# Side-chain preferences of a minibinder against a DUF664 protein

A tyrosine on one of the target's helices forms a meeting point for the binder's central helix and its C-terminal tail, with leucines and phenylalanines lining the site nearby. The target is a DUF664 domain-containing protein from the Terrabacteria group, and the binder is an 80-residue design with three helices.

Target sequence: MADLKTALHDHLRAQRAALLLKLEGLSEREARLPRTPTGTNLLGLYKHAAACELGYFGETFGRPSDLALPWEAEGVDPDDNEDMFATEGESMADVLAWSAACFAHADILREHVDGRVGLRSEGNNLPEWDEGRWARYVERLTRIADERA

Starting binder: SSAASKALIKEAKAVTKLSKKKVKKNMEKRERGEDSDDDDEDEVLLLLVMLLMLSLIMMFFKFPDPEMAAVHRSMRFPFR

The predicted pose of the binder on its target:
Amino acid sequence: MADLKTALHDHLRAQRAALLLKLEGLSEREARLPRTPTGTNLLGLYKHAAACELGYFGETFGRPSDLALPWEAEGVDPDDNEDMFATEGESMADVLAWSAACFAHADILREHVDGRVGLRSEGNNLPEWDEGRWARYVERLTRIADERA
Amino acid sequence: SSAASKALIKEAKAVTKLSKKKVKKNMEKRERGEDSDDDDEDEVLLLLVMLLMLSLIMMFFKFPDPEMAAVHRSMRFPFR
């Protein structure tokens, strides 16, 4: 279990870094440009992914963050989908810095959870899948992620 | 390459559905005052969801596919 979580976490960090490199290779216009008729854009997807890491880890483990959510600020219409793009008031650098804070918060929370799991008694806290089954599952998902379009 | 995109989308939908079900179950347990003893499995599941999300974004760089965009929207966390 510890080897599996370490492998997943390492892969997640690598994916975050790879996405950041791709974004840093774009002009601000290229990063913001809508790519679908519904406005989906690359910088917005990165912002959204950071928000998802913050929300899912925080709420799942009962430790919500007090990190500010720009789209929940006073006067912001929640139907404007500002979690899915960088607004006029947000530079690309602003979005990347905020996203880094989200990822750092998620990592700190996972370290805290890992500490609690390491202190649990044997038996009742072990996962139902053995390490071999988890390894095969991760390998499958890694292969899917690595397959080229 | 279209086959690879469809496979990734299918896995992301399945893992997201499973993750949302687990979160709801954990919330219901806490409402009953029960401790969650699945933290290790929950962490693994969330790491997988996040990995799939980032993989979809990497694929979107190559192929801006509206179906991938729809999956990303379905993965949004309901803050508040």
């Amino acid at each position: 279990m510890a080897d599996l979580k370490t492998a997943l976490h390492d892969h997640l960090r690598a994916q975050r870094a790879a996405l950041l490199l791709k974004l840093e290779g774009l002009s601000e216009r290229e990063a913001r440009l809508p790519r679908t008729p519904t406005g989906t854009n690359l910088l917005g997807l990165y912002k959204h992914a950071a928000a998802c890491e913050l929300g899912y880890f925080g709420e799942t483990f009962g430790r919500p963050s007090d990190l500010a959510l720009p789209w929940e600020a006073e006067g912001v219409d929640p139907d404007d989908n500002e979690d899915m793009f960088a607004t006029e008031g947000e530079s690309m650098a602003d979005v990347l810095a905020w996203s880094a804070a989200c990822f750092a918060h998620a990592d700190i929370l996972r370290e805290h959870v890992d500490g609690r799991v390491g202190l649990r008694s044997e038996g009742n806290n072990l996962p139902e899948w053995d390490e071999g089954r988890w390894a095969r599952y991760v390998e499958r998902l890694t292969r899917i992620a690595d397959e080229r379009a | 390459s279209s086959a690879a995109s469809k496979a990734l989308i299918k896995e992301a939908k399945a893992v997201t559905k499973l993750s949302k079900k687990k979160v709801k179950k954990n919330m219901e347990k806490r409402e009953r005052g029960e401790d969650s003893d699945d933290d290790d499995e929950d962490e693994v599941l969330l790491l997988l969801v996040m990995l799939l999300m980032l993989s979809l974004i990497m694929m979107f760089f190559k192929f801006p596919d509206p179906e991938m965009a729809a999956v990303h929207r379905s993965m949004r966390f309901p803050f508040r």

Every structure and every judgment about binding here comes from computation, not experiment. Each step modifies the best design so far, the incumbent, and its substitutions are carried forward only if the variant ranks better.

## 1. E41D

Binder E41, early in helix 2, rests against target P127 and hydrogen-bonds to the backbone of E128. E41D ranks about level with the incumbent. The shorter aspartate loses both contacts and only grazes target N124 and L126, suggesting that this hydrogen bond contributes little.

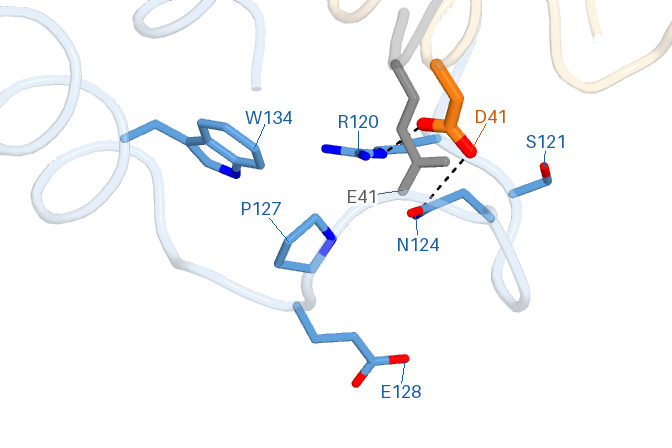
E41D, with the old side chain gray, the new one orange, and target residues including N124, P127 and E128 blue. In every panel, a dashed line is a polar contact in that particular model; the discussion ignores those that don't recur across predictions.

## 2. I57F

Binder I57, in helix 2, touches target L19 and L45. With phenylalanine here, predicted affinity is essentially unchanged. The ring keeps both leucines and reaches target L42 and Y46, so this patch appears to accept extra bulk without rewarding it.

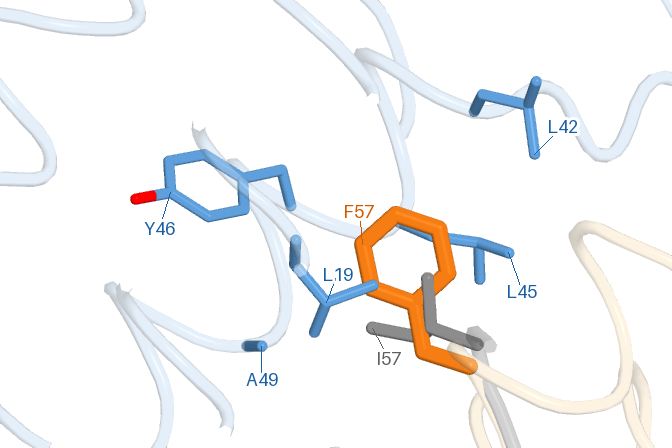
I57F among target L19, L42, L45 and Y46.

## 3. H72I

In helix 3, binder H72 lies against target L45, while its backbone hydrogen-bonds to target H48. H72I is computed to be favorable and becomes the incumbent. Isoleucine keeps the same partners, but an aliphatic side chain probably suits the leucine better than a polar ring does. Contacts also shift elsewhere, including a new salt bridge from binder D35 to target R116.

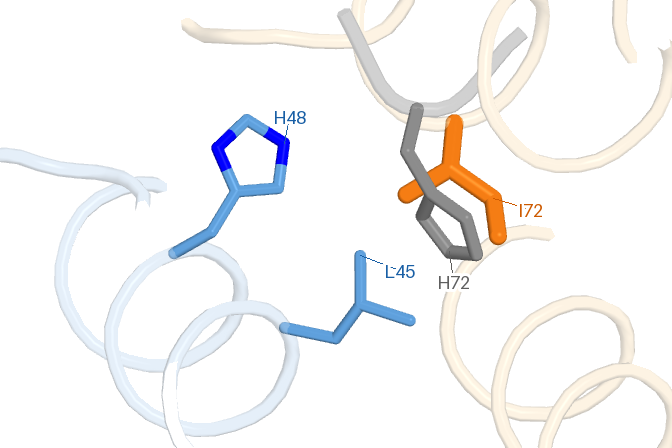
H72I beside target L45 and H48.

## 4. P66Q

Binder P66, in helix 3, contacts target T36. Substituting glutamine makes little difference to the ranking. The new side chain also reaches target P37, and proline's rigidity seems unnecessary beside this loop.

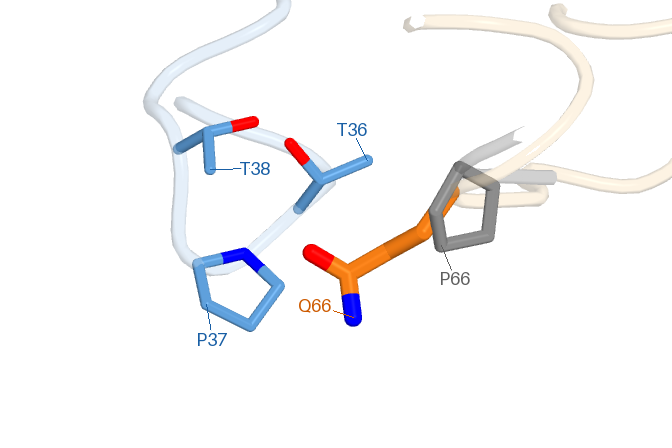
P66Q near target T36, P37 and T38.

## 5. D37Y+D38N

Binder D37 and D38, where a loop enters helix 2, have no stable target partners. Replacing them with tyrosine and asparagine is computed to be neutral. Binder N38 meets target F61, Y37 stays unengaged, and binder D39 loses its salt bridge to target R116, so gains and losses may cancel.

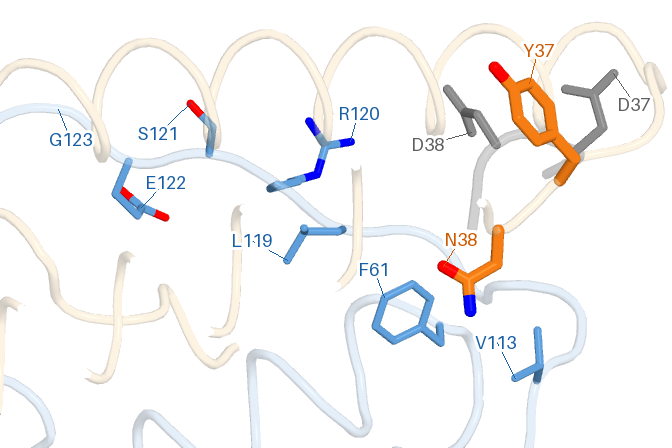
D37Y+D38N with target F61, V113 and R120.

## 6. R73V

Binder R73, in helix 3, only brushes target H48, N81 and M84. The valine variant performs much like the incumbent in silico. Valine settles against target M84, and binder R76 gains a hydrogen bond to target N81. The charge at position 73 appears dispensable.

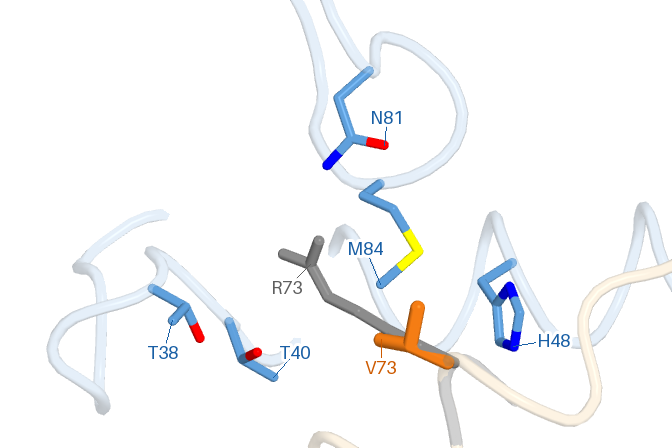
R73V near target H48, N81 and M84.

## 7. E11M+K62Q

Binder E11, in helix 1, has no lasting contact in the incumbent, while K62, in helix 2, touches target A149. E11M+K62Q leaves the ranking about where it was. Neither new residue engages the target steadily, consistent with both positions being peripheral.

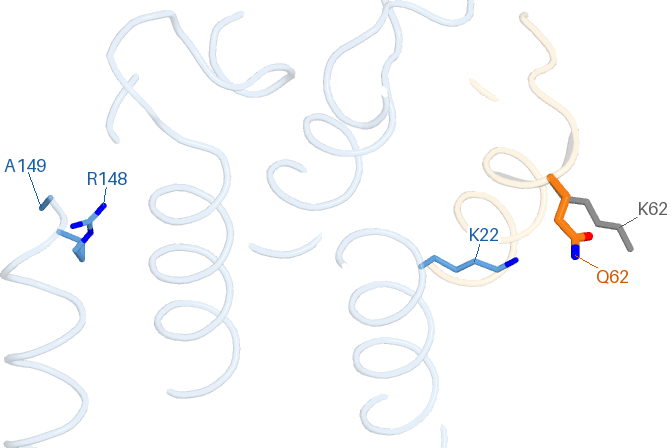
K62Q with target K22, R148 and A149.

## 8. N26D+S55K

Binder N26, in helix 1, touches target T60, and binder S55, in helix 2, hydrogen-bonds to target Q15. N26D+S55K outperforms the incumbent in silico, and both substitutions are kept. Binder D26 has no steady partner, K55 merely skims target Q15, and binder M27 now meets target T60. These contacts do not explain the gain, and neither substitution can be credited alone.

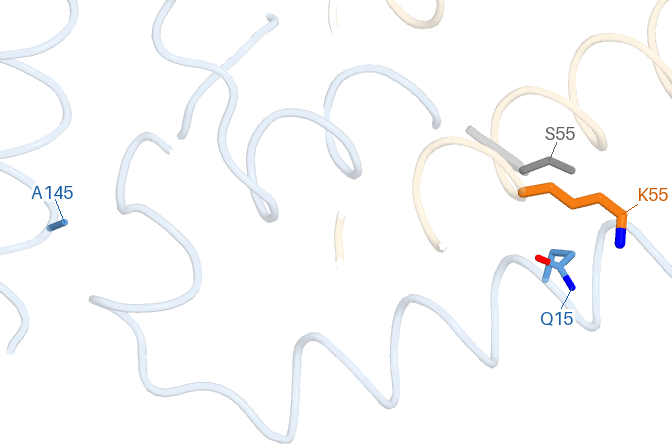
S55K with target Q15 and A145.

## 9. R73F

In the new incumbent, binder R73 hydrogen-bonds to target T40 and touches M84 and L126. R73F is about equally likely to bind, by the model. The ring lies against target T40, L45 and M84, perhaps trading the hydrogen bond for comparable nonpolar contact.

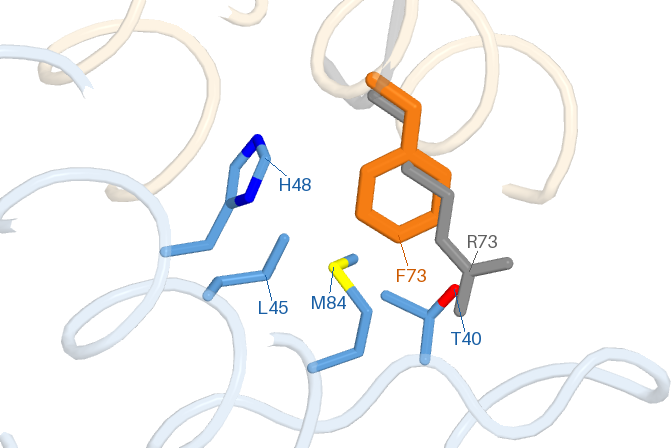
R73F near target T40, L45 and M84, with the old binder overlaid on the new pose.

## 10. I72V

Binder I72 now contacts only target L45. Trimming it to valine has no appreciable effect on predicted affinity. Valine retains that contact, and the backbone hydrogen bond to target H48 returns. A smaller branched side chain seems sufficient, though isoleucine stays.

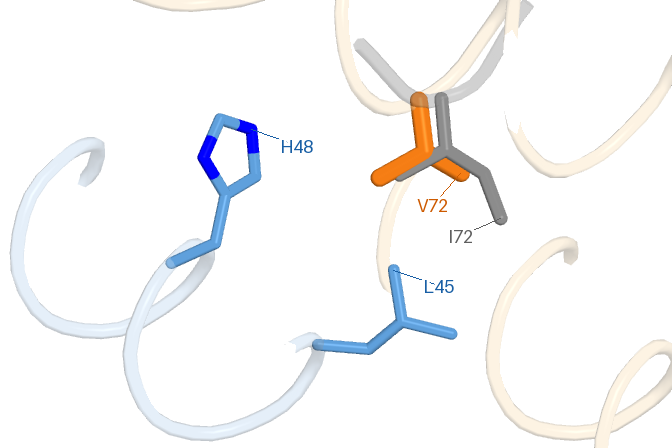
I72V against target L45 and H48.

## 11. L47V

Binder L47, in helix 2, sits among target K5, L8, H9, F57 and R110. L47V ranks alongside the incumbent. Valine reaches only target L8 and F57, which suggests that these hydrophobic partners are enough here.

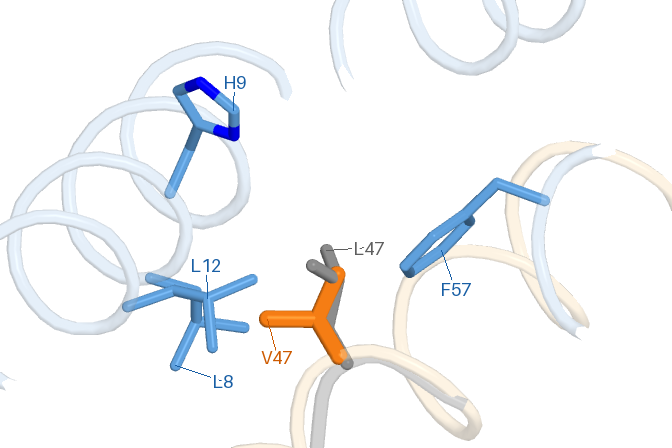
L47V with target L8, H9 and F57, the old binder superimposed on the new pose.

## 12. M27K+L54F

Binder M27, in helix 1, touches target T60, G118 and L119, while binder L54, in helix 2, meets target L12, Q15, R16 and L19. Together, M27K+L54F is computed to be neutral. Lysine retains only T60, whereas phenylalanine adds target A49 and F103. Each substitution may be harmless, or their effects may offset.

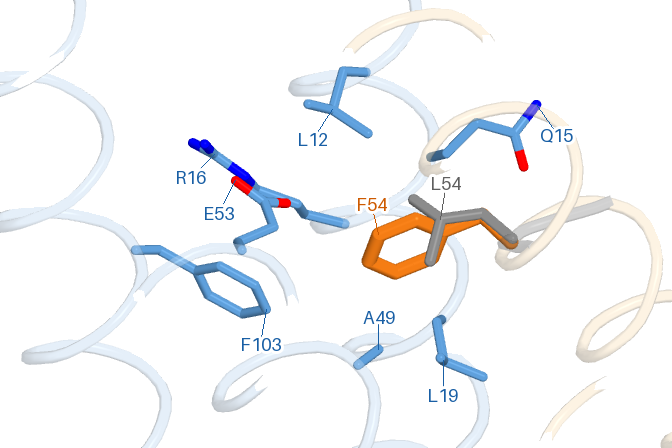
L54F among target L12, L19, A49 and F103, with the old binder overlaid on the new pose.

## 13. F77D

In the binder's tail, F77 leans on target Y56 and hydrogen-bonds to it through the backbone. Predicted affinity holds steady with aspartate. The new residue scarcely reaches the tyrosine, but binder P78 moves against it, possibly compensating for the missing ring.

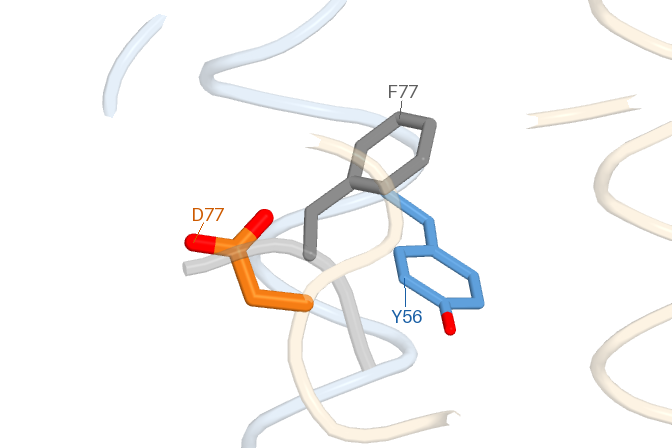
F77D beside target Y56, the old binder superimposed on the new pose.

## 14. I72W

Tryptophan replaces binder I72, the neighbor of target L45. The variant ranks worse and is set aside. The indole spreads across target T40, L45 and M84, while binder A69 loses target T40 and binder R73 loses target M84. The large ring probably crowds its neighbors, fitting a preference for isoleucine or valine over either ring tried here.

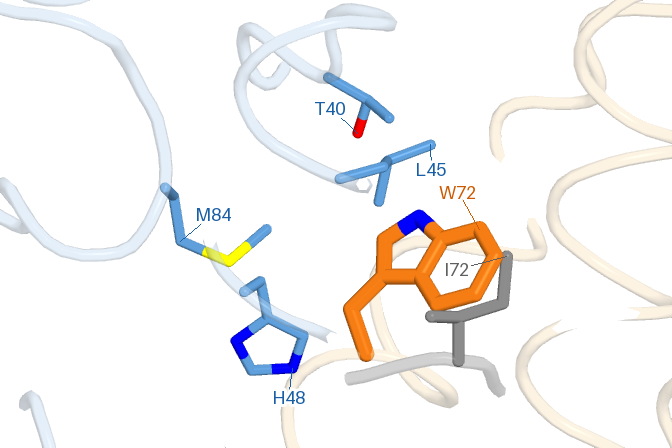
I72W with target T40, L45, H48 and M84.

## 15. M27Y

Binder M27, which contacts target T60, G118 and L119, becomes tyrosine. The ranking hardly moves. Tyrosine gives up target T60 but hydrogen-bonds to the backbone of L119, apparently an even exchange.

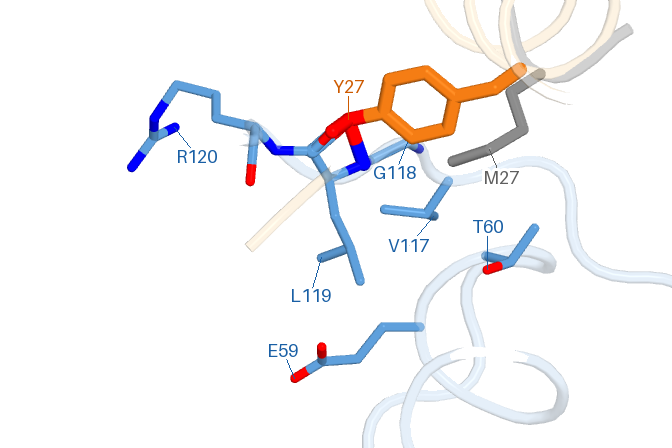
M27Y near target T60, G118 and L119.

## 16. R73K

Lysine replaces binder R73, preserving the positive charge beside target T40, M84 and L126. This variant matches the incumbent in silico. Lysine hydrogen-bonds to target N81 instead of T40. With valine and phenylalanine also neutral, the position looks permissive.

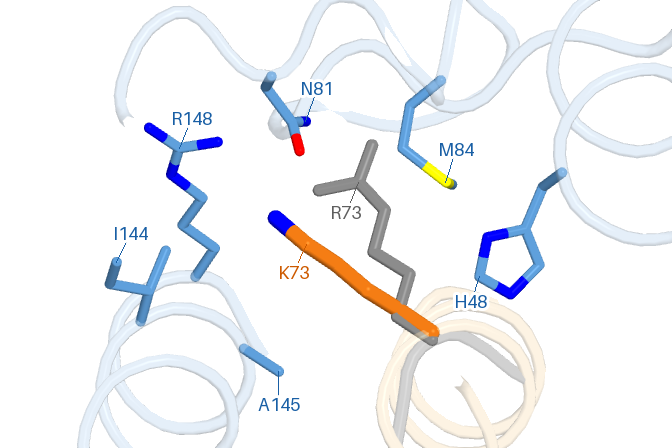
R73K near target H48, N81 and M84, with the old binder overlaid on the new pose.

## 17. V49M

Binder V49, midway along helix 2, touches target Y56. Predicted affinity is higher with V49M, which becomes the incumbent. Methionine has the same partner, but its longer, flexible, sulfur-containing chain may fit the aromatic ring more closely. The tail also adjusts, with binder F77 reaching target G55 and binder R76 hydrogen-bonding to target N81.

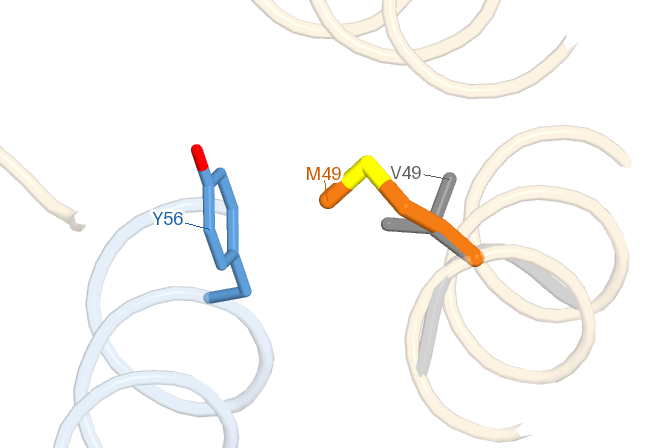
V49M beside target Y56, the old binder superimposed on the new pose.

## 18. M58I+R80K

Binder M58, in helix 2, contacts target A18, L19 and K22, and the binder's terminal R80 forms a salt bridge with target E72. M58I+R80K ranks about the same and is not retained. Isoleucine exchanges target A18 for Q15, while lysine loses the salt bridge, hinting that this ion pair is not essential.

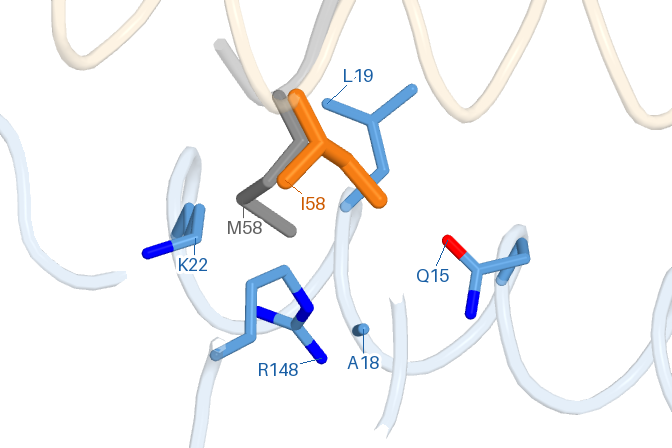
M58I among target Q15, A18, L19 and K22.

## The resulting design and the target's preferences

The best design carries N26D+V49M+S55K+H72I and ranks far better than the start.

Final binder: SSAASKALIKEAKAVTKLSKKKVKKDMEKRERGEDSDDDDEDEVLLLLMMLLMLKLIMMFFKFPDPEMAAVIRSMRFPFR

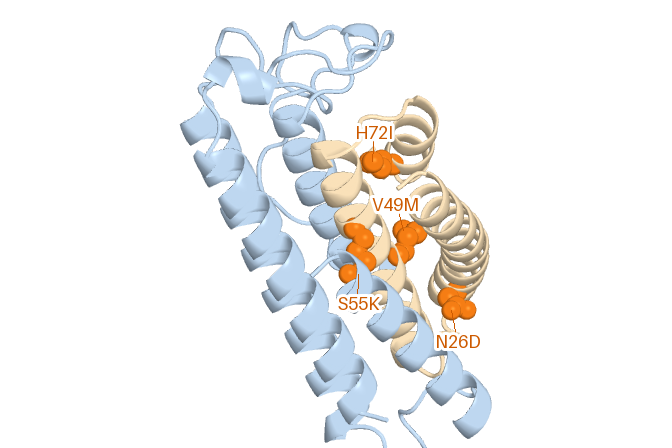
The final complex, with the target pale blue, the binder pale orange and side chains that differ from the start as orange spheres.

The predictions favor a long hydrophobic face on helix 2. Binder L46, M49 and M50 gather around target Y56, while binder L47, L51, L54, I57, M58, F60 and F61 follow the target's leucine-rich surface. At one end, binder D40 and E43 pair with target K5, and E43 also with target R110. In the tail, binder R76 pairs with target D83, and binder F79 meets target L69 and W71. Many of these positions are never varied, so their importance is inferred from contacts alone.

The clearest modelled preferences are methionine over valine at binder position 49 and a compact aliphatic residue, isoleucine or valine, at 72. Binder D26 and K55 are favored together, for reasons the contacts leave open, while position 73 accepts charged, aliphatic and aromatic side chains. The predictions argue against histidine or tryptophan at 72, and give no reason to enlarge a side chain merely so that it touches more of the target.